# Designing a minibinder against a cupin domain protein

A lone tryptophan, the only one in its chain, marks the binding site on this cupin domain protein from Acetobacteraceae. It shares a loop-rich surface with phenylalanines, prolines and several charged residues.

Target sequence: MADSVRLAAADVAATPFVIPGAEGEFRIQVLNEDTARGVVTTIVHIPPGGRIPAHSHTKGAEMHYVLSGDLIDGGERLGPGAFLTHPAGMVHGPHESEGGAQVLTVQQWQSTDGDFDFHPA

Starting minibinder, 86 residues: NEAMIFAEILFKMILIMPRNGYDSQEIAEITEEFVAAYREVIANGGDPDDEKFLRRAHDQMLELLEDDPEIQAELRRNKEEILAAQ

Predicted complex (target, then binder):
Amino acid sequence: MADSVRLAAADVAATPFVIPGAEGEFRIQVLNEDTARGVVTTIVHIPPGGRIPAHSHTKGAEMHYVLSGDLIDGGERLGPGAFLTHPAGMVHGPHESEGGAQVLTVQQWQSTDGDFDFHPA
Amino acid sequence: NEAMIFAEILFKMILIMPRNGYDSQEIAEITEEFVAAYREVIANGGDPDDEKFLRRAHDQMLELLEDDPEIQAELRRNKEEILAAQ
Repeated sequence: MADSVRLAAADVAATPFVIPGAEGEFRIQVLNEDTARGVVTTIVHIPPGGRIPAHSHTKGAEMHYVLSGDLIDGGERLGPGAFLTHPAGMVHGPHESEGGAQVLTVQQWQSTDGDFDFHPA
Repeated sequence: NEAMIFAEILFKMILIMPRNGYDSQEIAEITEEFVAAYREVIANGGDPDDEKFLRRAHDQMLELLEDDPEIQAELRRNKEEILAAQ
């Protein structure tokens, strides 16, 4: 059913990505979706001055790995190579970037119903 | 709220379209138009939390995908679920 995925991120066009309550024009590159688990692997492009308000996820933990730029997570500045995870149910953020950032994410965004698992604090 | 529903619809488009043979450039172009329609409503003083806006945005999305009945069917089910939850 599922096959191996091999791709270069440069070959995946970034699409607009709307986050409720966020400031700035975010973009997203979807690299993989594991439909059996509802897990999506993406690169999120945070624009300069971008901000995602404090929020939680109920379906699973979120994982971020900073590929480039600066990610400010709950006031803590993280640079390339930084890794973070927030467990399900925990309010976290805001997520901000002054100069913009590209962040690899692995998240359980969907249940079997395809919910957008984003709950503003 | 309807802004949350819009974000959900957009995200589902981004996930569904590759399964139906759209390449990433096609997905980017179609989603750009969808988001542009959303932003135009706001720029013209519309209320993004208004059910009529969601209905209009969803109808525009279906027009962009008019040649793909499988995607349209999936997106119509999503609309029904969202409306039933209200």

All structures and outcomes here are computed, and none has been measured. The binder meets the target mainly through its first two helices. Each trial makes substitutions in the template, meaning the best design so far, and is compared with it.

## Trial 1: Glu32→Asn/Val35→Ile

What happens when helix 2 takes Glu32→Asn/Val35→Ile? The modelled interaction gets weaker. Both original residues rest against the target's Pro16, and Glu32 forms a salt bridge with target Arg27. The variant cannot be placed reliably, but losing that charge pair is a plausible cost.

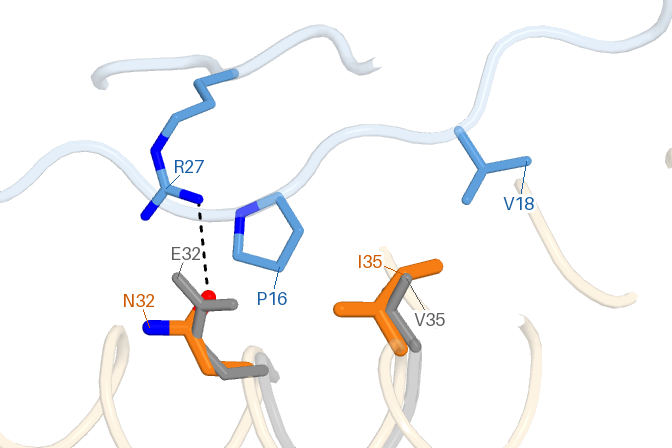
Glu32→Asn/Val35→Ile, with old side chains in gray, new ones in orange, and target Pro16, Val18 and Arg27 in blue. In every panel, a dashed line is a polar contact in that particular model; the text counts only contacts that most of the models share.

## Trial 2: Ile27→Leu/Glu32→Ile

How does Ile27→Leu/Glu32→Ile fare? It underperforms badly in silico, with no dependable pose. Binder Ile27 only grazes target Thr15, so suspicion falls on position 32, where isoleucine cannot pair with the target's Arg27.

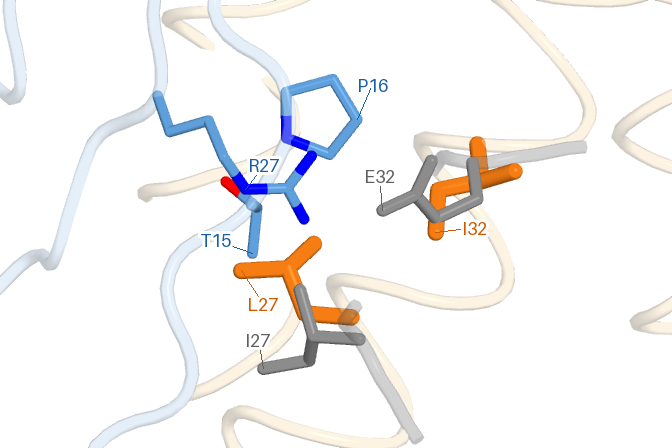
Ile27→Leu/Glu32→Ile laid onto the template's pose, beside target Thr15, Pro16 and Arg27.

## Trial 3: Phe11→Tyr/Ser24→Asp

Does Phe11→Tyr/Ser24→Asp make a difference? Predicted binding is about the same, so the template stays. In helix 1, tyrosine keeps the ring's contacts with target Phe17, Trp109 and Phe116 and adds Gln110. In helix 2, aspartate keeps serine's hydrogen bond to the target backbone at Ala13 but drops the one at Asp11.

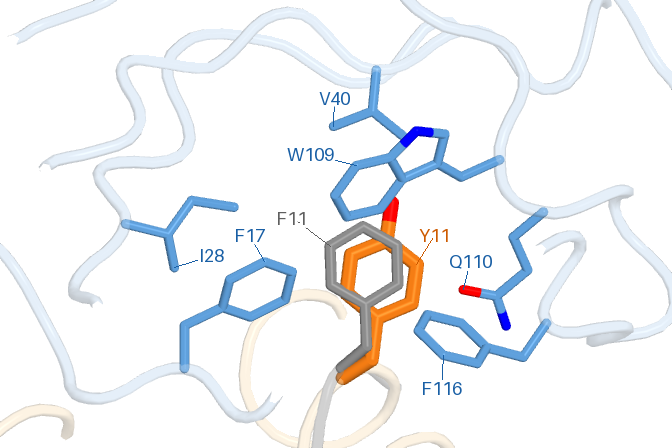
Phe11→Tyr among target Phe17, Trp109, Gln110 and Phe116.

## Trial 4: Phe11→Tyr/Glu32→Leu

What about Phe11→Tyr/Glu32→Leu? This pair is expected to hurt, and its placement is uncertain. Since the tyrosine is tolerated in trial 3, the likelier cause is removal of the salt bridge to target Arg27.

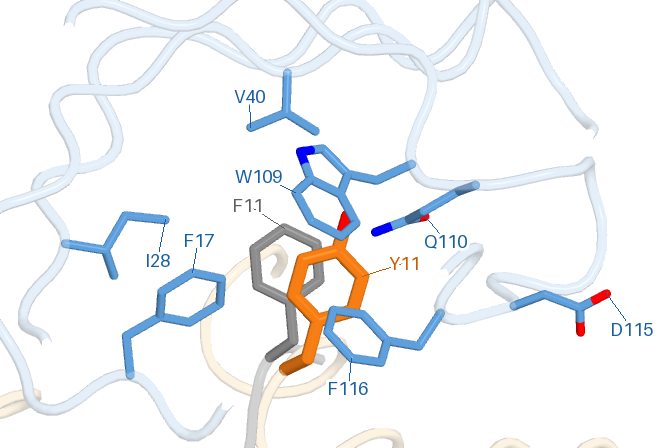
Phe11→Tyr overlaid on the template's pose, with target Phe17, Trp109 and Phe116.

## Trial 5: Met4→Gln/Leu15→Asn/Ser24→Val

Where does Met4→Gln/Leu15→Asn/Ser24→Val lead? To a weaker modelled interaction, without a settled pose. In helix 1, Met4 lies against target Pro20, Phe116 and Phe118, and Leu15 against target Val30, Glu33, Val40 and Gln110. Polar replacements may cover these patches less well, while valine lacks serine's hydrogen-bonding hydroxyl.

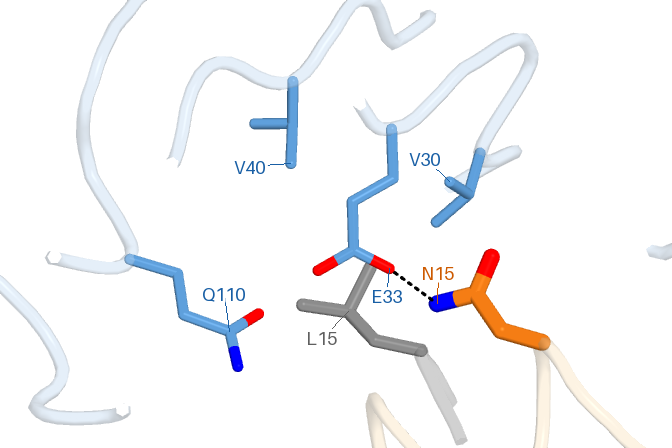
Leu15→Asn beside target Val30, Glu33, Val40 and Gln110.

## Trial 6: Ile14→Val/Val35→Leu

How is Ile14→Val/Val35→Leu received? It underperforms in silico. Binder Ile14, in helix 1, brushes target Thr15, Pro16, Ile28 and Val30, while binder Val35 leans on that same proline. Side-chain shape may matter, but no trustworthy pose shows how.

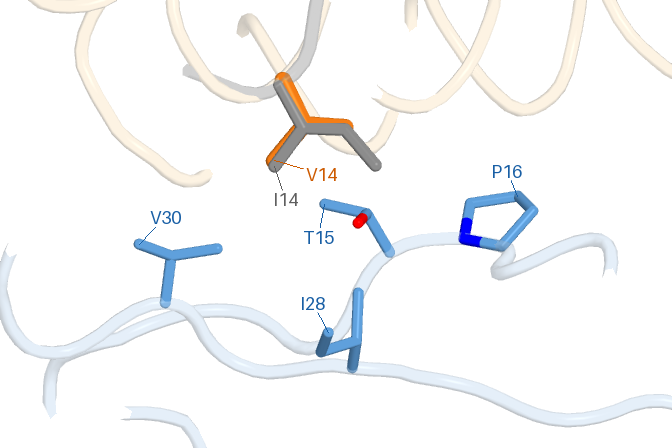
Ile14→Val near target Thr15, Pro16, Ile28 and Val30.

## Trial 7: Ala7→Tyr/Thr31→Trp

What do the large rings of Ala7→Tyr/Thr31→Trp do? The prediction hardly moves, and neither is kept. Tyrosine holds target Val18 and Pro20 but loses Phe116, and tryptophan meets target Thr15 instead of Pro16. Contacts come and go elsewhere, perhaps cancelling out.

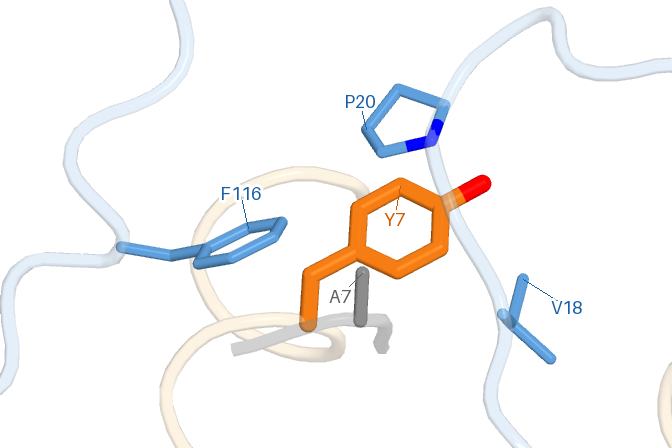
Ala7→Tyr with target Val18, Pro20 and Phe116.

## Trial 8: Ser24→Phe/Arg39→Ala

What follows from Ser24→Phe/Arg39→Ala in helix 2? The modelled interaction gets much weaker, leaving no convincing pose. The new side chains can supply neither serine's hydrogen bonds to the target backbone nor arginine's salt bridge with target Glu25. Either loss could be responsible.

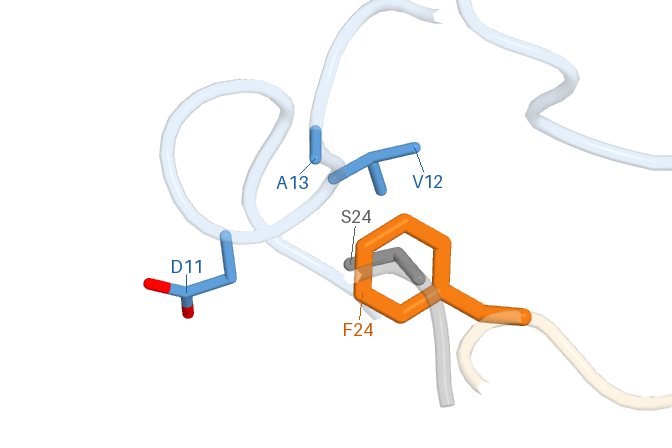
Ser24→Phe laid onto the template's pose, near target Asp11, Val12 and Ala13.

## Trial 9: Arg19→Lys/Ser24→Val

Does Arg19→Lys/Ser24→Val shift the prediction? Yes, it is expected to hurt, and the new contacts are unresolved. Lysine retains the charge with which helix 1 pairs with target Glu33, though its reach is shorter. Valine again removes the hydroxyl facing the target backbone, which may matter more.

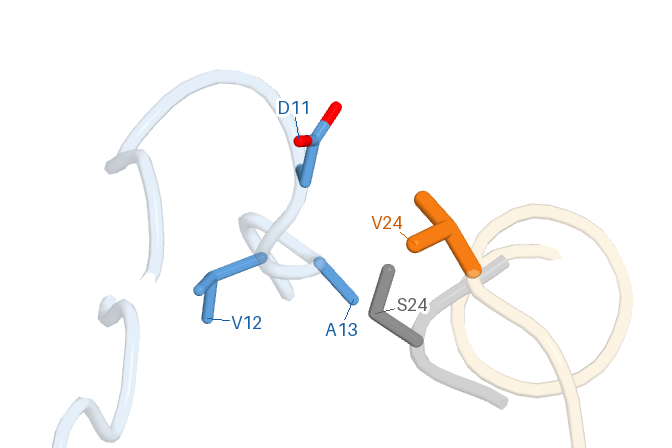
Ser24→Val beside target Asp11, Val12 and Ala13.

## Trial 10: Ile14→Val/Leu15→Phe

How does helix 1 respond to Ile14→Val/Leu15→Phe? The variant underperforms in silico and finds no clear position. A rigid ring may fit poorly where leucine meets target Val30 and Val40, but Ile14→Val also features in trial 6 and could share the blame.

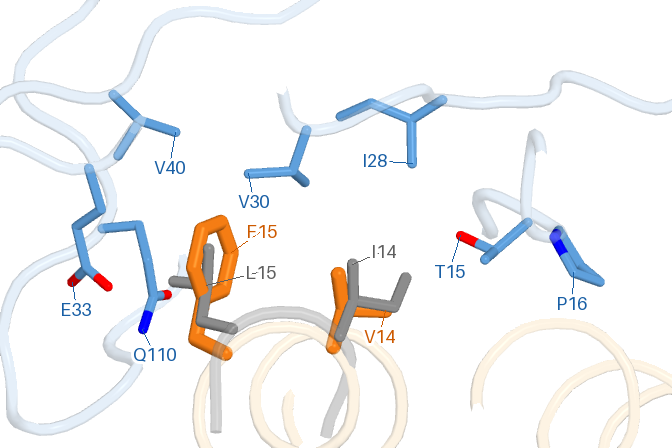
Ile14→Val/Leu15→Phe with target Ile28, Val30, Glu33 and Val40.

## Trial 11: Glu8→Arg/Ser24→Gln/Thr31→Ser

What comes of Glu8→Arg/Ser24→Gln/Thr31→Ser? Computed binding holds level, so the template is unchanged. Arginine turns a like-charge encounter with target Asp115 into a salt bridge, glutamine keeps the hydrogen bond to target Ala13, and serine touches target Thr15 and Pro16. An added salt bridge need not bring a net gain.

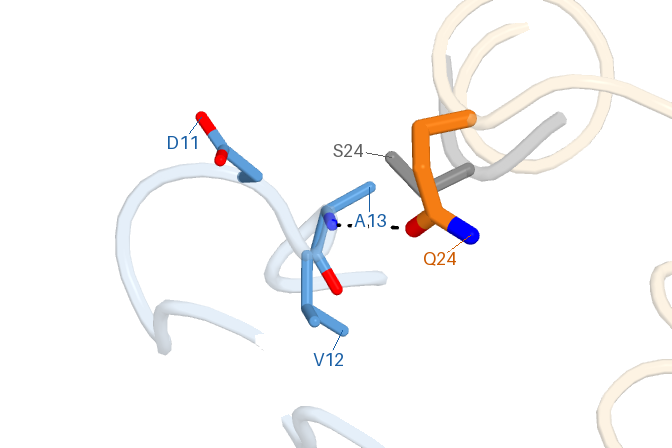
Ser24→Gln near target Asp11, Val12 and Ala13.

## Trial 12: Leu10→Met/Phe11→Pro/Leu15→Lys

What if helix 1 carries Leu10→Met/Phe11→Pro/Leu15→Lys? This is expected to hurt severely, and no reliable pose emerges. Proline removes the ring facing target Trp109 and may distort the helix, while lysine brings charge to a partly hydrophobic patch. Methionine's effect beside target Val18 cannot be separated out.

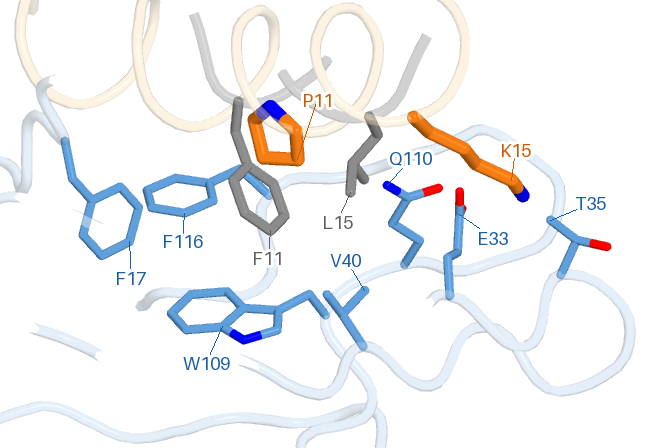
Phe11→Pro/Leu15→Lys overlaid on the template's pose, with target Phe17, Glu33, Val40 and Trp109.

## Trial 13: Phe11→Ile/Ala28→Trp

How does Phe11→Ile/Ala28→Trp compare? Its modelled interaction is far weaker and its geometry doubtful. Isoleucine probably cannot match a flat ring among the target's aromatics. In helix 2, tryptophan may crowd the target loop from Ala13 to Pro16, which alanine just skims.

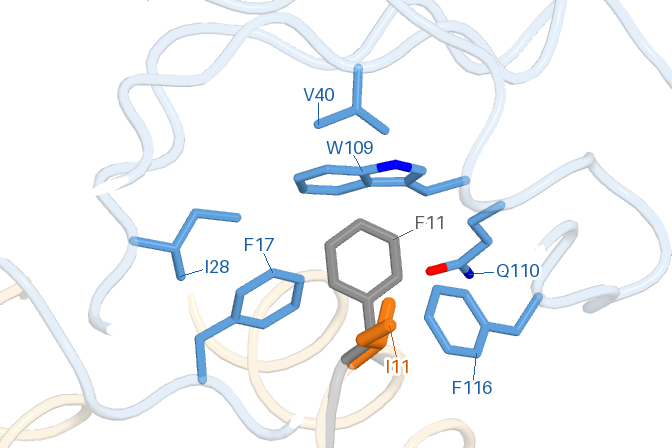
Phe11→Ile among target Phe17, Trp109 and Phe116.

## Trial 14: Ala7→Trp/Leu10→Trp/Ile14→Leu

What does Ala7→Trp/Leu10→Trp/Ile14→Leu bring to helix 1? It underperforms in silico, with no secure placement. Binder Ala7 and Leu10 both touch target Val18, and two tryptophans may be too much there, although trial 7 shows that position 7 can take a ring.

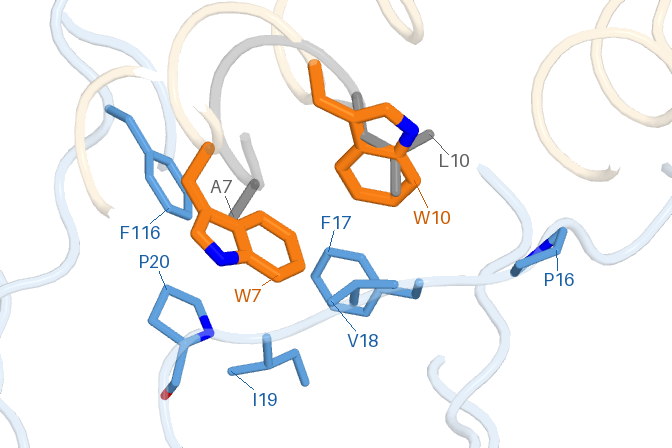
Ala7→Trp/Leu10→Trp beside target Val18, Pro20 and Phe116.

## Trial 15: Lys12→Asn/Glu81→Lys

What is the effect of Lys12→Asn/Glu81→Lys? The modelled interaction gets much stronger, and this variant becomes the template. In helix 1, position 12 trades packing against target Gly114 for a glancing touch on Ser111. In helix 4, position 81 loses its faint contact with target Asp113. These contacts do not explain the gain, though removing a glutamate near an acidic loop may ease repulsion.

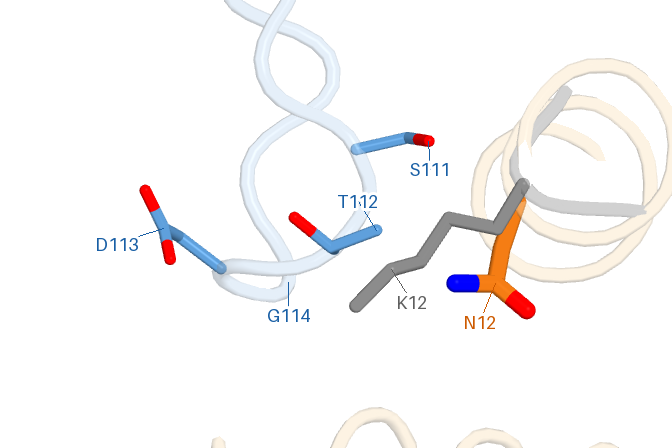
Lys12→Asn near target Ser111, Thr112, Asp113 and Gly114.

## Trial 16: Ala3→Gly/Met4→Arg/Leu10→Ser

How does this template take Ala3→Gly/Met4→Arg/Leu10→Ser? The variant outperforms it by a wide margin in silico, and all three substitutions carry forward. Arginine keeps methionine's contact with target Pro20 and replaces packing on Phe118 with a hydrogen bond to its backbone. Glycine, in the loop before helix 1, still grazes target Pro20, while serine gives up target Val18.

Helix 2 also gains contacts, through Ala28 and Thr31 with target Thr15 and through Val35 with target Val18. The binder may be seated more closely, but no single substitution can be credited.

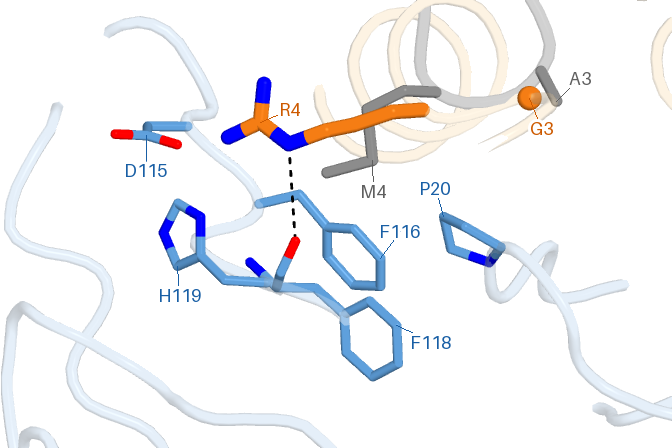
Ala3→Gly/Met4→Arg with target Pro20, Phe116 and Phe118.

## Trial 17: Arg4→Gln/Gln25→Glu

Does Arg4→Gln/Gln25→Glu alter the picture? Predicted binding is essentially unchanged, and the template stands. Glutamine reproduces arginine's contacts with target Pro20 and the Phe118 backbone, suggesting that positive charge is dispensable there. In helix 2, position 25 rests on target Ala13 either way.

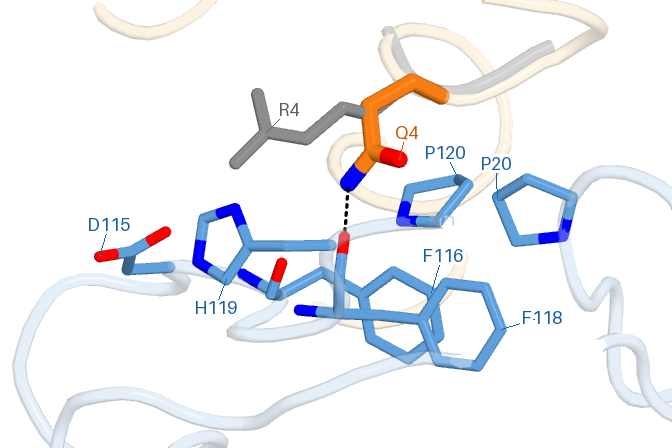
Arg4→Gln beside target Pro20, Phe116 and Phe118.

## Trial 18: Pro18→Tyr/Asn78→Ser

What results from Pro18→Tyr/Asn78→Ser? The pair is expected to help and joins the template. Where proline in helix 1 makes no lasting contact, tyrosine lies against target Val30, Asn32 and Glu33. Binder Phe11 also gains target Ile28. Position 78, in helix 4, stays clear of the interface, so the tyrosine is the likelier contributor.

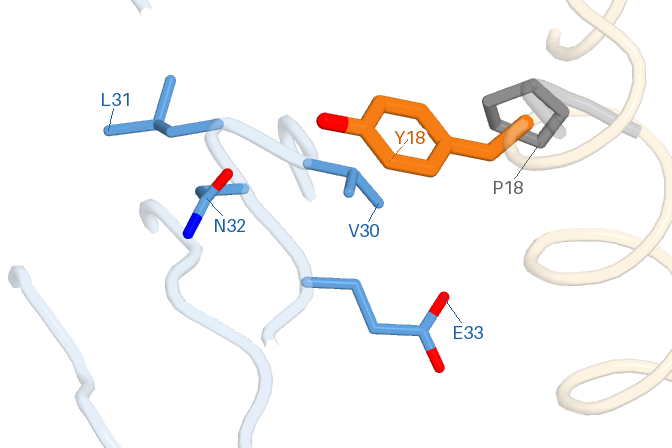
Pro18→Tyr with target Val30, Leu31, Asn32 and Glu33.

## Trial 19: Ala7→Phe/Ser24→Phe/Thr31→Asp

How does Ala7→Phe/Ser24→Phe/Thr31→Asp turn out? The modelled interaction gets much weaker, with no credible pose. Phenylalanine at position 24 cannot replace serine's hydrogen bond to target Ala13, and aspartate puts charge where threonine meets target Thr15 and Pro16. The ring at position 7 seems less suspect, given trial 7.

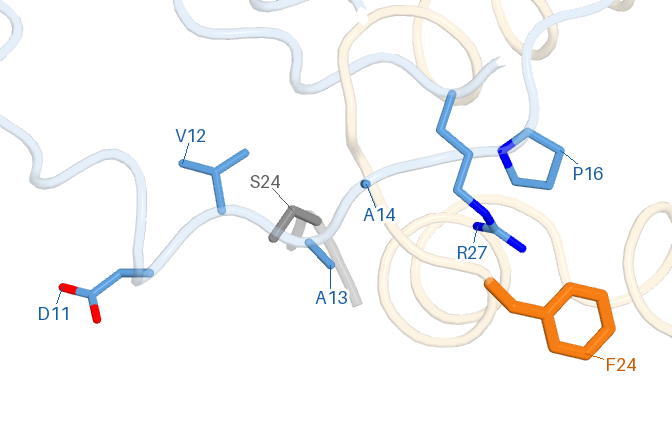
Ser24→Phe laid onto the template's pose, near target Asp11, Val12 and Ala13.

## What the target wants from a binder

The best design comes from trial 18 and far outperforms the start in silico. It carries Ala3→Gly/Met4→Arg/Leu10→Ser/Lys12→Asn/Pro18→Tyr/Asn78→Ser/Glu81→Lys.

Final sequence: NEGRIFAEISFNMILIMYRNGYDSQEIAEITEEFVAAYREVIANGGDPDDEKFLRRAHDQMLELLEDDPEIQAELRRSKEKILAAQ

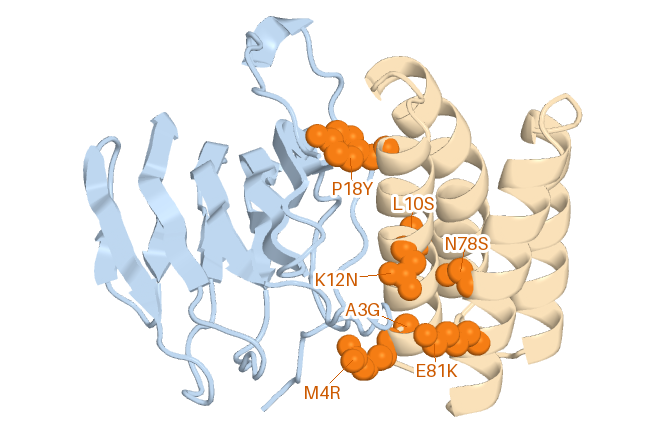
The final complex, with the target pale blue, the binder pale orange and side chains that differ from the start as orange spheres.

Substitutions always come in groups here, so each position's preference is an inference. On helix 1, the predictions favor an aromatic ring at position 11 against target Phe17, Trp109 and Phe116, with isoleucine at 14, leucine at 15 and tyrosine at 18.

Around that core they favor polar partners. Binder positions 4 and 24 suit side chains that hydrogen-bond to the target backbone, and binder Arg19, Glu32 and Arg39 pair with target Glu33, Arg27 and Glu25, respectively. In the final model, binder Asn12 hydrogen-bonds to target Gln110 and the Gly114 backbone, and binder Lys81 to the backbone of target Asp113.

The predictions argue against removing the ring at binder position 11, replacing leucine at 15, making 24 hydrophobic or neutralizing 32.